Interviewer: What surface of the target does the binder cover?

Designer: A mostly helical patch on a DUF6979 family protein from Flavobacteriaceae, where hydrophobic side chains lie among lysines and glutamates. None of these binders has been made or assayed, so every structure and outcome is computed.

Interviewer: The target sequence is: MKEKISNYNKYGLAAKEATLMGGNPVESWGIAVKDFESKSAKIKGCPKNAFLGLCEAGLVKGIKPVSYFKRKRENLNKKYAIKAVELLALDSNLSKNELWKKVREELSIGEKEHNSQMDVVLALWDKKLIQLK

The starting binder, a nanobody, is: QVQLQESGGGLVQPGGSLRLSCTASESLSSILSMGWYRQISGKERELVARITLFADLADYSDSVKGRFTITRDNTKNTVYLQMNSLKRGDTAVYYCNARLKRNGKLQNIWGQGTQVTVSS

Predicted starting complex, target first:
Amino acid sequence: MKEKISNYNKYGLAAKEATLMGGNPVESWGIAVKDFESKSAKIKGCPKNAFLGLCEAGLVKGIKPVSYFKRKRENLNKKYAIKAVELLALDSNLSKNELWKKVREELSIGEKEHNSQMDVVLALWDKKLIQLK
Amino acid sequence: QVQLQESGGGLVQPGGSLRLSCTASESLSSILSMGWYRQISGKERELVARITLFADLADYSDSVKGRFTITRDNTKNTVYLQMNSLKRGDTAVYYCNARLKRNGKLQNIWGQGTQVTVSS
């Protein structure tokens, strides 16, 4: 059966799977990425930190809103992800490229490519795994 | 439709402080984000600060970071902008904005504006 073309990559799928596992999202993320082809893909920080940032904010269904980071430091990936959730709540039809463009505009980020953070947000949004408080 | 009432503007000397208030006609729980924009005479309206209400996450323009703070009080349906270390370049009309989605439609709601003048 041909899979449906989606707006998100393997990191979006990893976020979805980690959410559905429940429990500790740090551990669940590790499981969701364990079969990625390379070590650099398994340890990529940007999508992981976006996912955990959403979890910390209480925006992911079934995941406790506690700190998942060892240090209290500004998490830019969390900021990107939360802004993306706001923008999707305002316009759920945004494509990945449109979403990232609007995030950059809202946060006054220059020309910068995202590193799968939008894939995480879109996967969770499309699967109805985002909850607004 | 949500209505926004700003207050707290006025005349202040350089280095002084003001606190702006923006009160919504509905609970803040029905609003996705609120913020302030300003219009300096002869220029276009520009973002100053915004708070994403469902996440308590504040964003600031570079020109005000470290000087301005946006906060909320759910019991009063109000968002505040604390403006410290004011400079003559901060002189502008400040407009409150609220973003929400109602009946599937994006709504951007604006207040009438409040004047802030920084002058000796």

Numbering runs sequentially along each chain. The first trial changes the binder's S to A at position 33 in CDR1 and T to I at position 52 in CDR2. Both original residues hydrogen-bond to target E86, and T52 also packs against it. Is predicted binding up, down or flat?

Designer: Far down, with no reliable pose. Removing both hydroxyls may leave E86 short of partners, though this trial cannot separate the mutations. The starting design remains the parent sequence, the best so far, on which each trial builds.

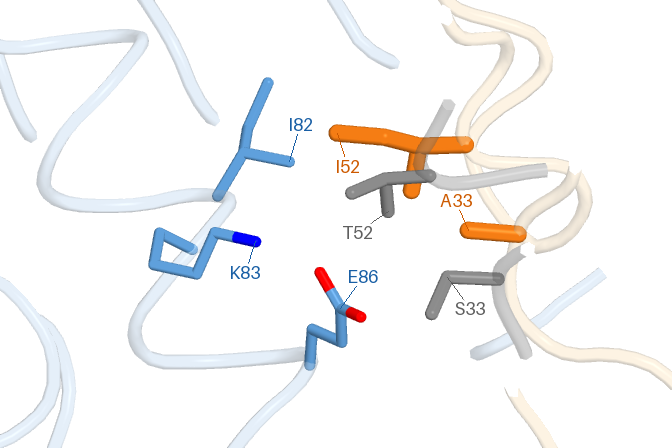
S to A at position 33 and T to I at position 52, with old side chains gray, new ones orange, and target I82, K83 and E86 blue. Only one of the repeated predictions is pictured each time, with dashes for its possible hydrogen bonds; the text follows the consensus of the predictions, so the two can differ.

Interviewer: In CDR1, L32 rests on target A89 and L90. Could L to V at position 32 boost affinity?

Designer: Yes, it is predicted to, and the mutation is kept. Valine packs against target E86 and L90, and binder S33 gains packing on E86. A shorter side chain probably lets the loop settle closer to the helix.

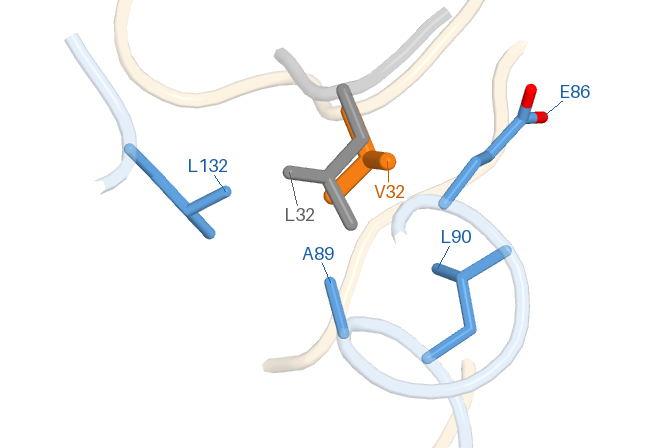
L to V at position 32, with target E86, A89, L90 and L132.

Interviewer: K101 in CDR3 only grazes target A89, L90 and S92. What consequence does K to W at position 101 have?

Designer: Predicted binding becomes much weaker. The indole may be too bulky here, but there is no dependable pose to show why.

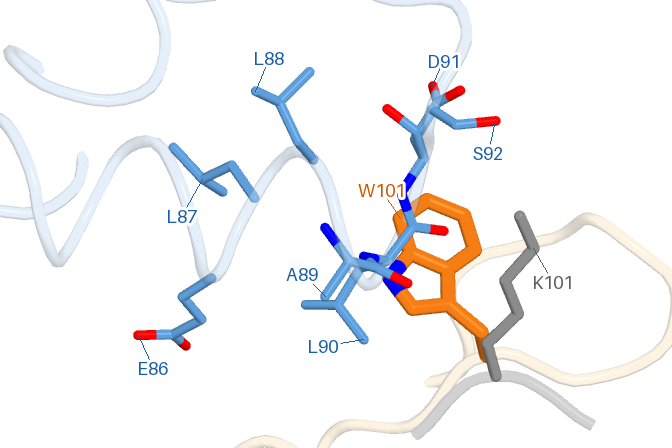
K to W at position 101, overlaid on the parent's pose, with target residues E86 through S92.

Interviewer: Binder S33 hydrogen-bonds to target E86, and L106 in CDR3 touches target L90. How would you characterise S to E at position 33 with L to W at position 106?

Designer: Severely impaired binding, by prediction. Tryptophan still touches L90. The glutamate forms a salt bridge with target K83 but sits near target E86 and E106. Repulsion between acids is a plausible cause, although the tryptophan may contribute.

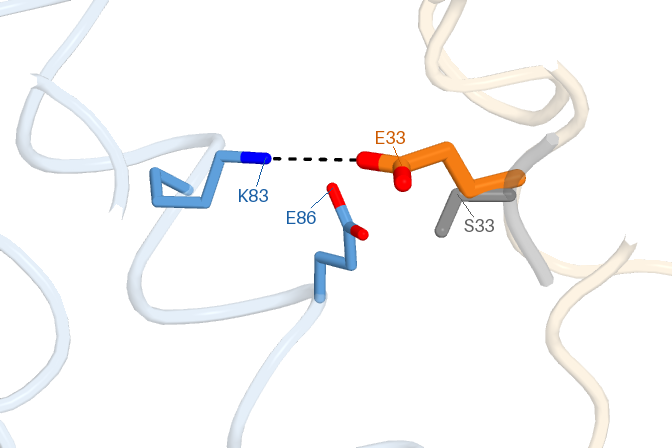
S to E at position 33, with target K83 and E86.

Interviewer: L57 in CDR2 lies against target K79 and I82. What is the net effect of L to F at position 57?

Designer: A net gain in computed binding, so F57 joins the parent sequence. It keeps both contacts and adds target K78, while binder A55 shifts from target I82 to L59. The broad ring probably suits the hydrocarbon stems of the lysines.

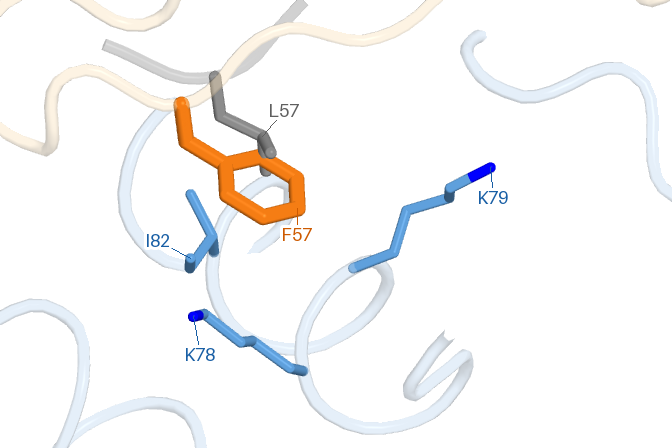
L to F at position 57, with target K78, K79 and I82.

Interviewer: Binder V32 now touches target E86, A89 and L90, and D59 in CDR2 pairs with target K83. Does V to P at position 32 with D to T at position 59 improve binding, or is it a liability?

Designer: Neither; the pair is predicted to be about neutral and is not kept. Proline retains only L90, and threonine trades the salt bridge for packing on target K79 and L107. The gains and losses may cancel.

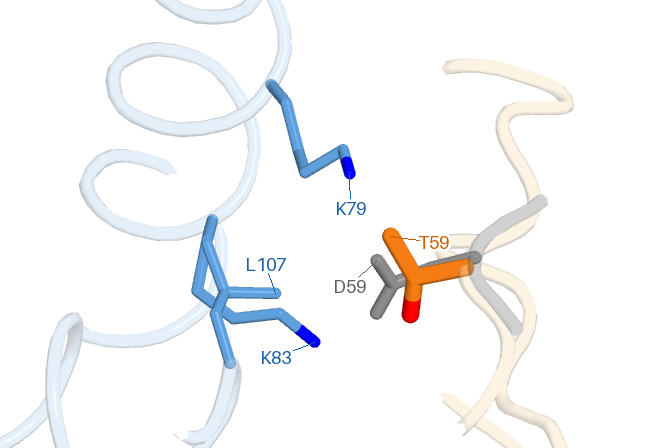
D to T at position 59, with target K79, K83 and L107.

Interviewer: R99 in CDR3 forms salt bridges with target E86 and E106, touches L90 and lies near the similarly charged K83. After R to T at position 99, is binding up, down or flat?

Designer: Sharply down in the prediction. Threonine keeps the L90 contact but loses both salt bridges, which apparently outweigh any repulsion from K83.

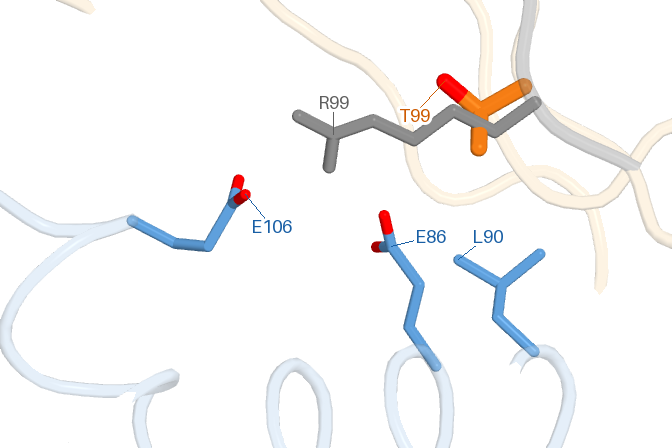
R to T at position 99, with target E86, L90 and E106.

Interviewer: Could removing that bridging side chain altogether, R to G at position 99, boost affinity?

Designer: No, expected affinity falls steeply. Glycine hardly reaches target L90. Binder R50 picks up a salt bridge to target E86, but that seems a poor substitute for an arginine spanning both glutamates.

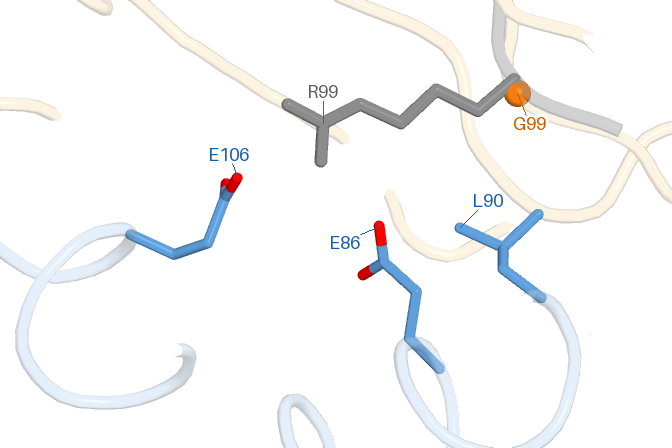
R to G at position 99, with target E86, L90 and E106.

Interviewer: Binder F57 covers target K78, K79 and I82. What follows from F to D at position 57?

Designer: Modelled binding becomes much weaker. Aspartate keeps I82 and loses K78. Target K79 gains salt bridges from binder D57 and D59, plus a hydrogen bond from the backbone of binder A58. Burying charges costs them their water, so these bonds probably cannot repay the lost ring packing.

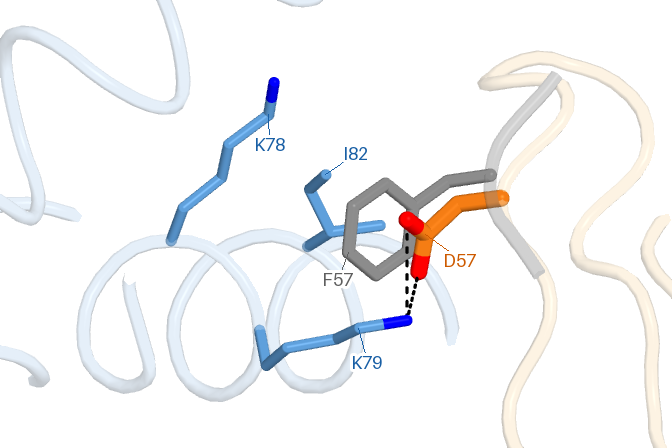
F to D at position 57, with target K78, K79 and I82.

Interviewer: A55 in CDR2 touches target L59. Characterise the outcome of A to I at position 55.

Designer: Predicted binding is impaired. Isoleucine reaches both L59 and I82 on the target, but binder T52 loses its contact with I82. The larger side chain may be crowding out a neighbour.

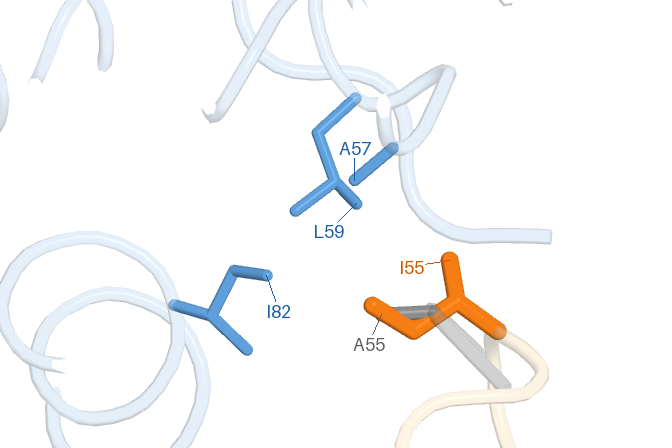
A to I at position 55, with target A57, L59 and I82.

Interviewer: Binder V32 sits against target E86, A89 and L90. What is the net effect of V to F at position 32?

Designer: A large net loss in computed binding. The ring touches A89 and L90 but not E86. Binder S33 and T52 also stop packing on E86, and D59 loses its salt bridge to target K83. The bulk likely props the loops away from the helix.

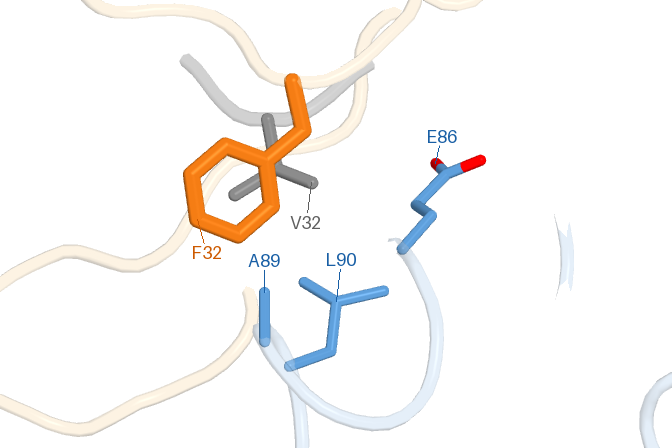
V to F at position 32, with target E86, A89 and L90.

Interviewer: Binder K101 skims target A89, L90 and S92. Is K to V at position 101 an improvement or a liability?

Designer: Neither, as modelled, so lysine stays. Valine packs against L90 while binder V32 loses target A89, perhaps an even exchange.

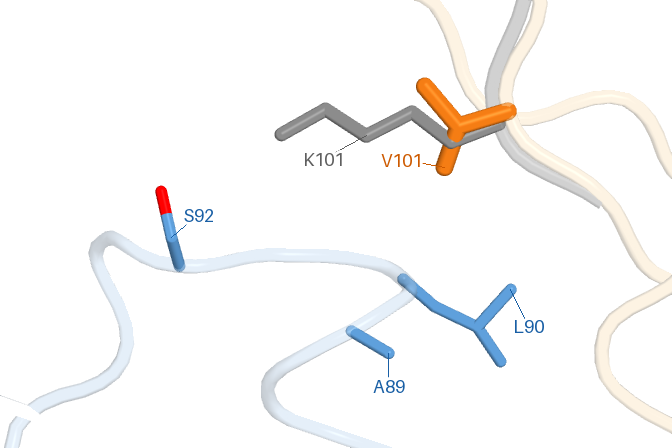
K to V at position 101, with target A89, L90 and S92.

Interviewer: Back to the valine on target E86, A89 and L90. Is binding up, down or flat after V to I at position 32?

Designer: About flat in the prediction, and valine stays. Isoleucine holds A89 and L90 but not E86. It branches near the backbone as valine does, which may be why it fits.

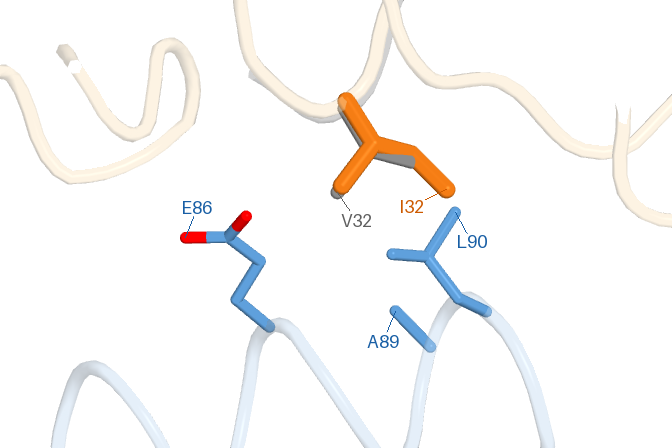
V to I at position 32, with target E86, A89 and L90.

Interviewer: Binder T52 touches target I82 and E86, hydrogen-bonding to the latter, and binder L106 touches target L90. Could T to I at position 52 with L to A at position 106 boost affinity?

Designer: Yes, predicted affinity rises, and both enter the parent sequence. Isoleucine gives up the hydrogen bond but packs across target I82, K83 and E86, and alanine still reaches L90. Binder D59 switches its salt bridge from target K83 to K79. Broader packing or a trimmer CDR3 could be responsible. Since I52 is tolerated here, suspicion in the first trial leans toward losing S33, or both hydroxyls together.

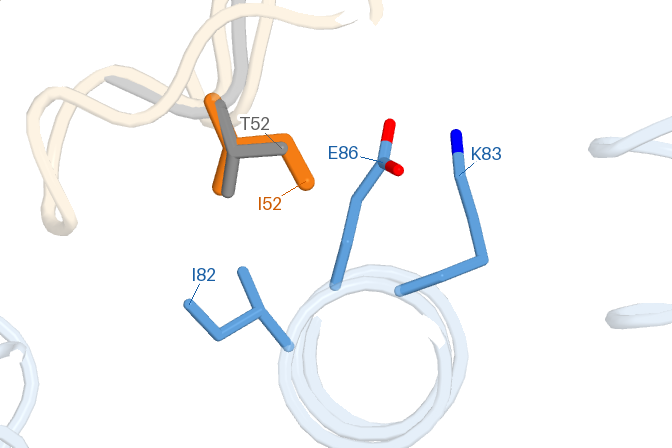
T to I at position 52, with target I82, K83 and E86.

Interviewer: Binder K101 now leans on target L90. What does K to R at position 101 do to binding?

Designer: Predicted binding is essentially unchanged, so the parent sequence stands. Arginine hydrogen-bonds to the backbone of L90, which may merely replace the lysine's packing.

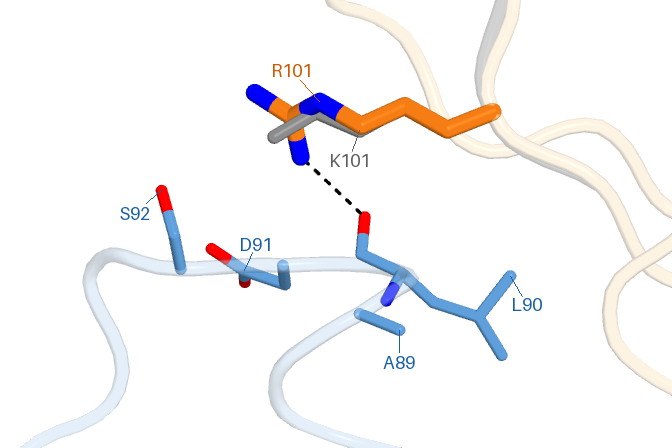
K to R at position 101, with target A89, L90, D91 and S92.

Interviewer: Binder S33 still packs against target E86 and hydrogen-bonds to it. How would you describe S to G at position 33?

Designer: Impaired binding, as computed. Glycine scarcely meets E86, and binder V32 loses target A89, although binder R50 gains a salt bridge to E86. The missing hydroxyl and a looser loop are likely reasons.

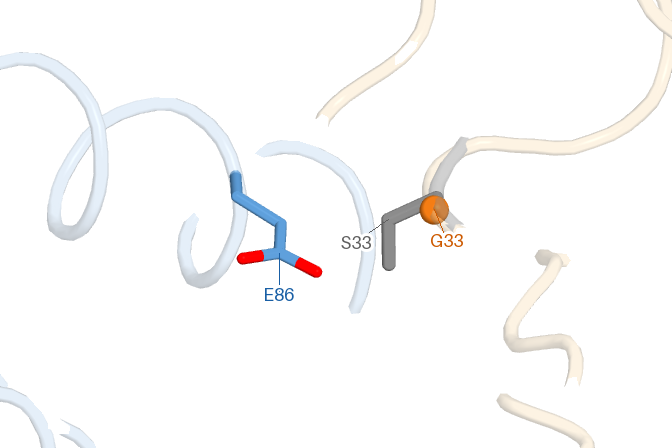
S to G at position 33, with target E86.

Interviewer: F54 in CDR2 nestles among target L59, V85, E86, L132 and K133, while binder R99 bridges target E86 and E106. What is the net effect of F to W at position 54 with R to V at position 99?

Designer: A large predicted loss, with no trustworthy pose. Given the other mutations at position 99, losing arginine could suffice, so tryptophan's own effect is unknown.

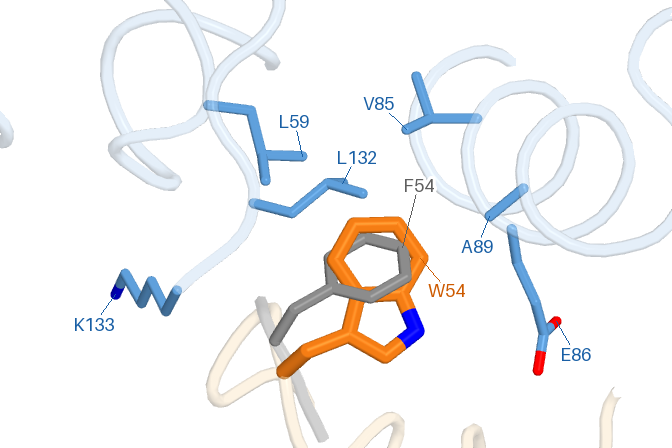
F to W at position 54, with target L59, V85, E86, A89, L132 and K133.

Interviewer: Which design comes out best overall?

Designer: The one with L to V at position 32, T to I at position 52, L to F at position 57 and L to A at position 106. It is predicted to bind far better than the start, with a confidently modelled interface. Its sequence is: QVQLQESGGGLVQPGGSLRLSCTASESLSSIVSMGWYRQISGKERELVARIILFADFADYSDSVKGRFTITRDNTKNTVYLQMNSLKRGDTAVYYCNARLKRNGKAQNIWGQGTQVTVSS

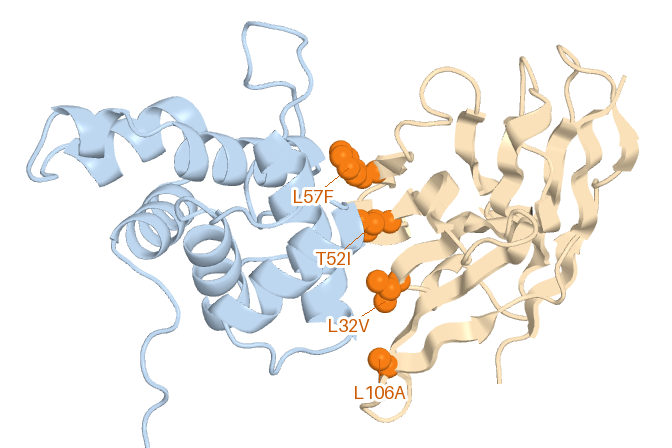
The final complex, with the target pale blue, the binder pale orange and side chains that differ from the start as orange spheres.

Interviewer: So what does this target want from a binder?

Designer: The predictions favor polar partners for target E86, surrounded by closely fitted hydrophobic packing. On the binder, that means arginine at 99 to bridge target E86 and E106, and serine at 33 to hydrogen-bond to E86. They favor valine or isoleucine at 32, a small residue at 55 and an aromatic ring at 57 over target K78, K79 and I82. Isoleucine at 52 and alanine at 106 are supported as a pair. F54 fills a largely hydrophobic patch, though it is never varied alone, and position 101 accepts lysine, arginine or valine.

They disfavor large rings at 32 and 101, an acid at 57 and probably at 33, and any loss of the arginine at 99.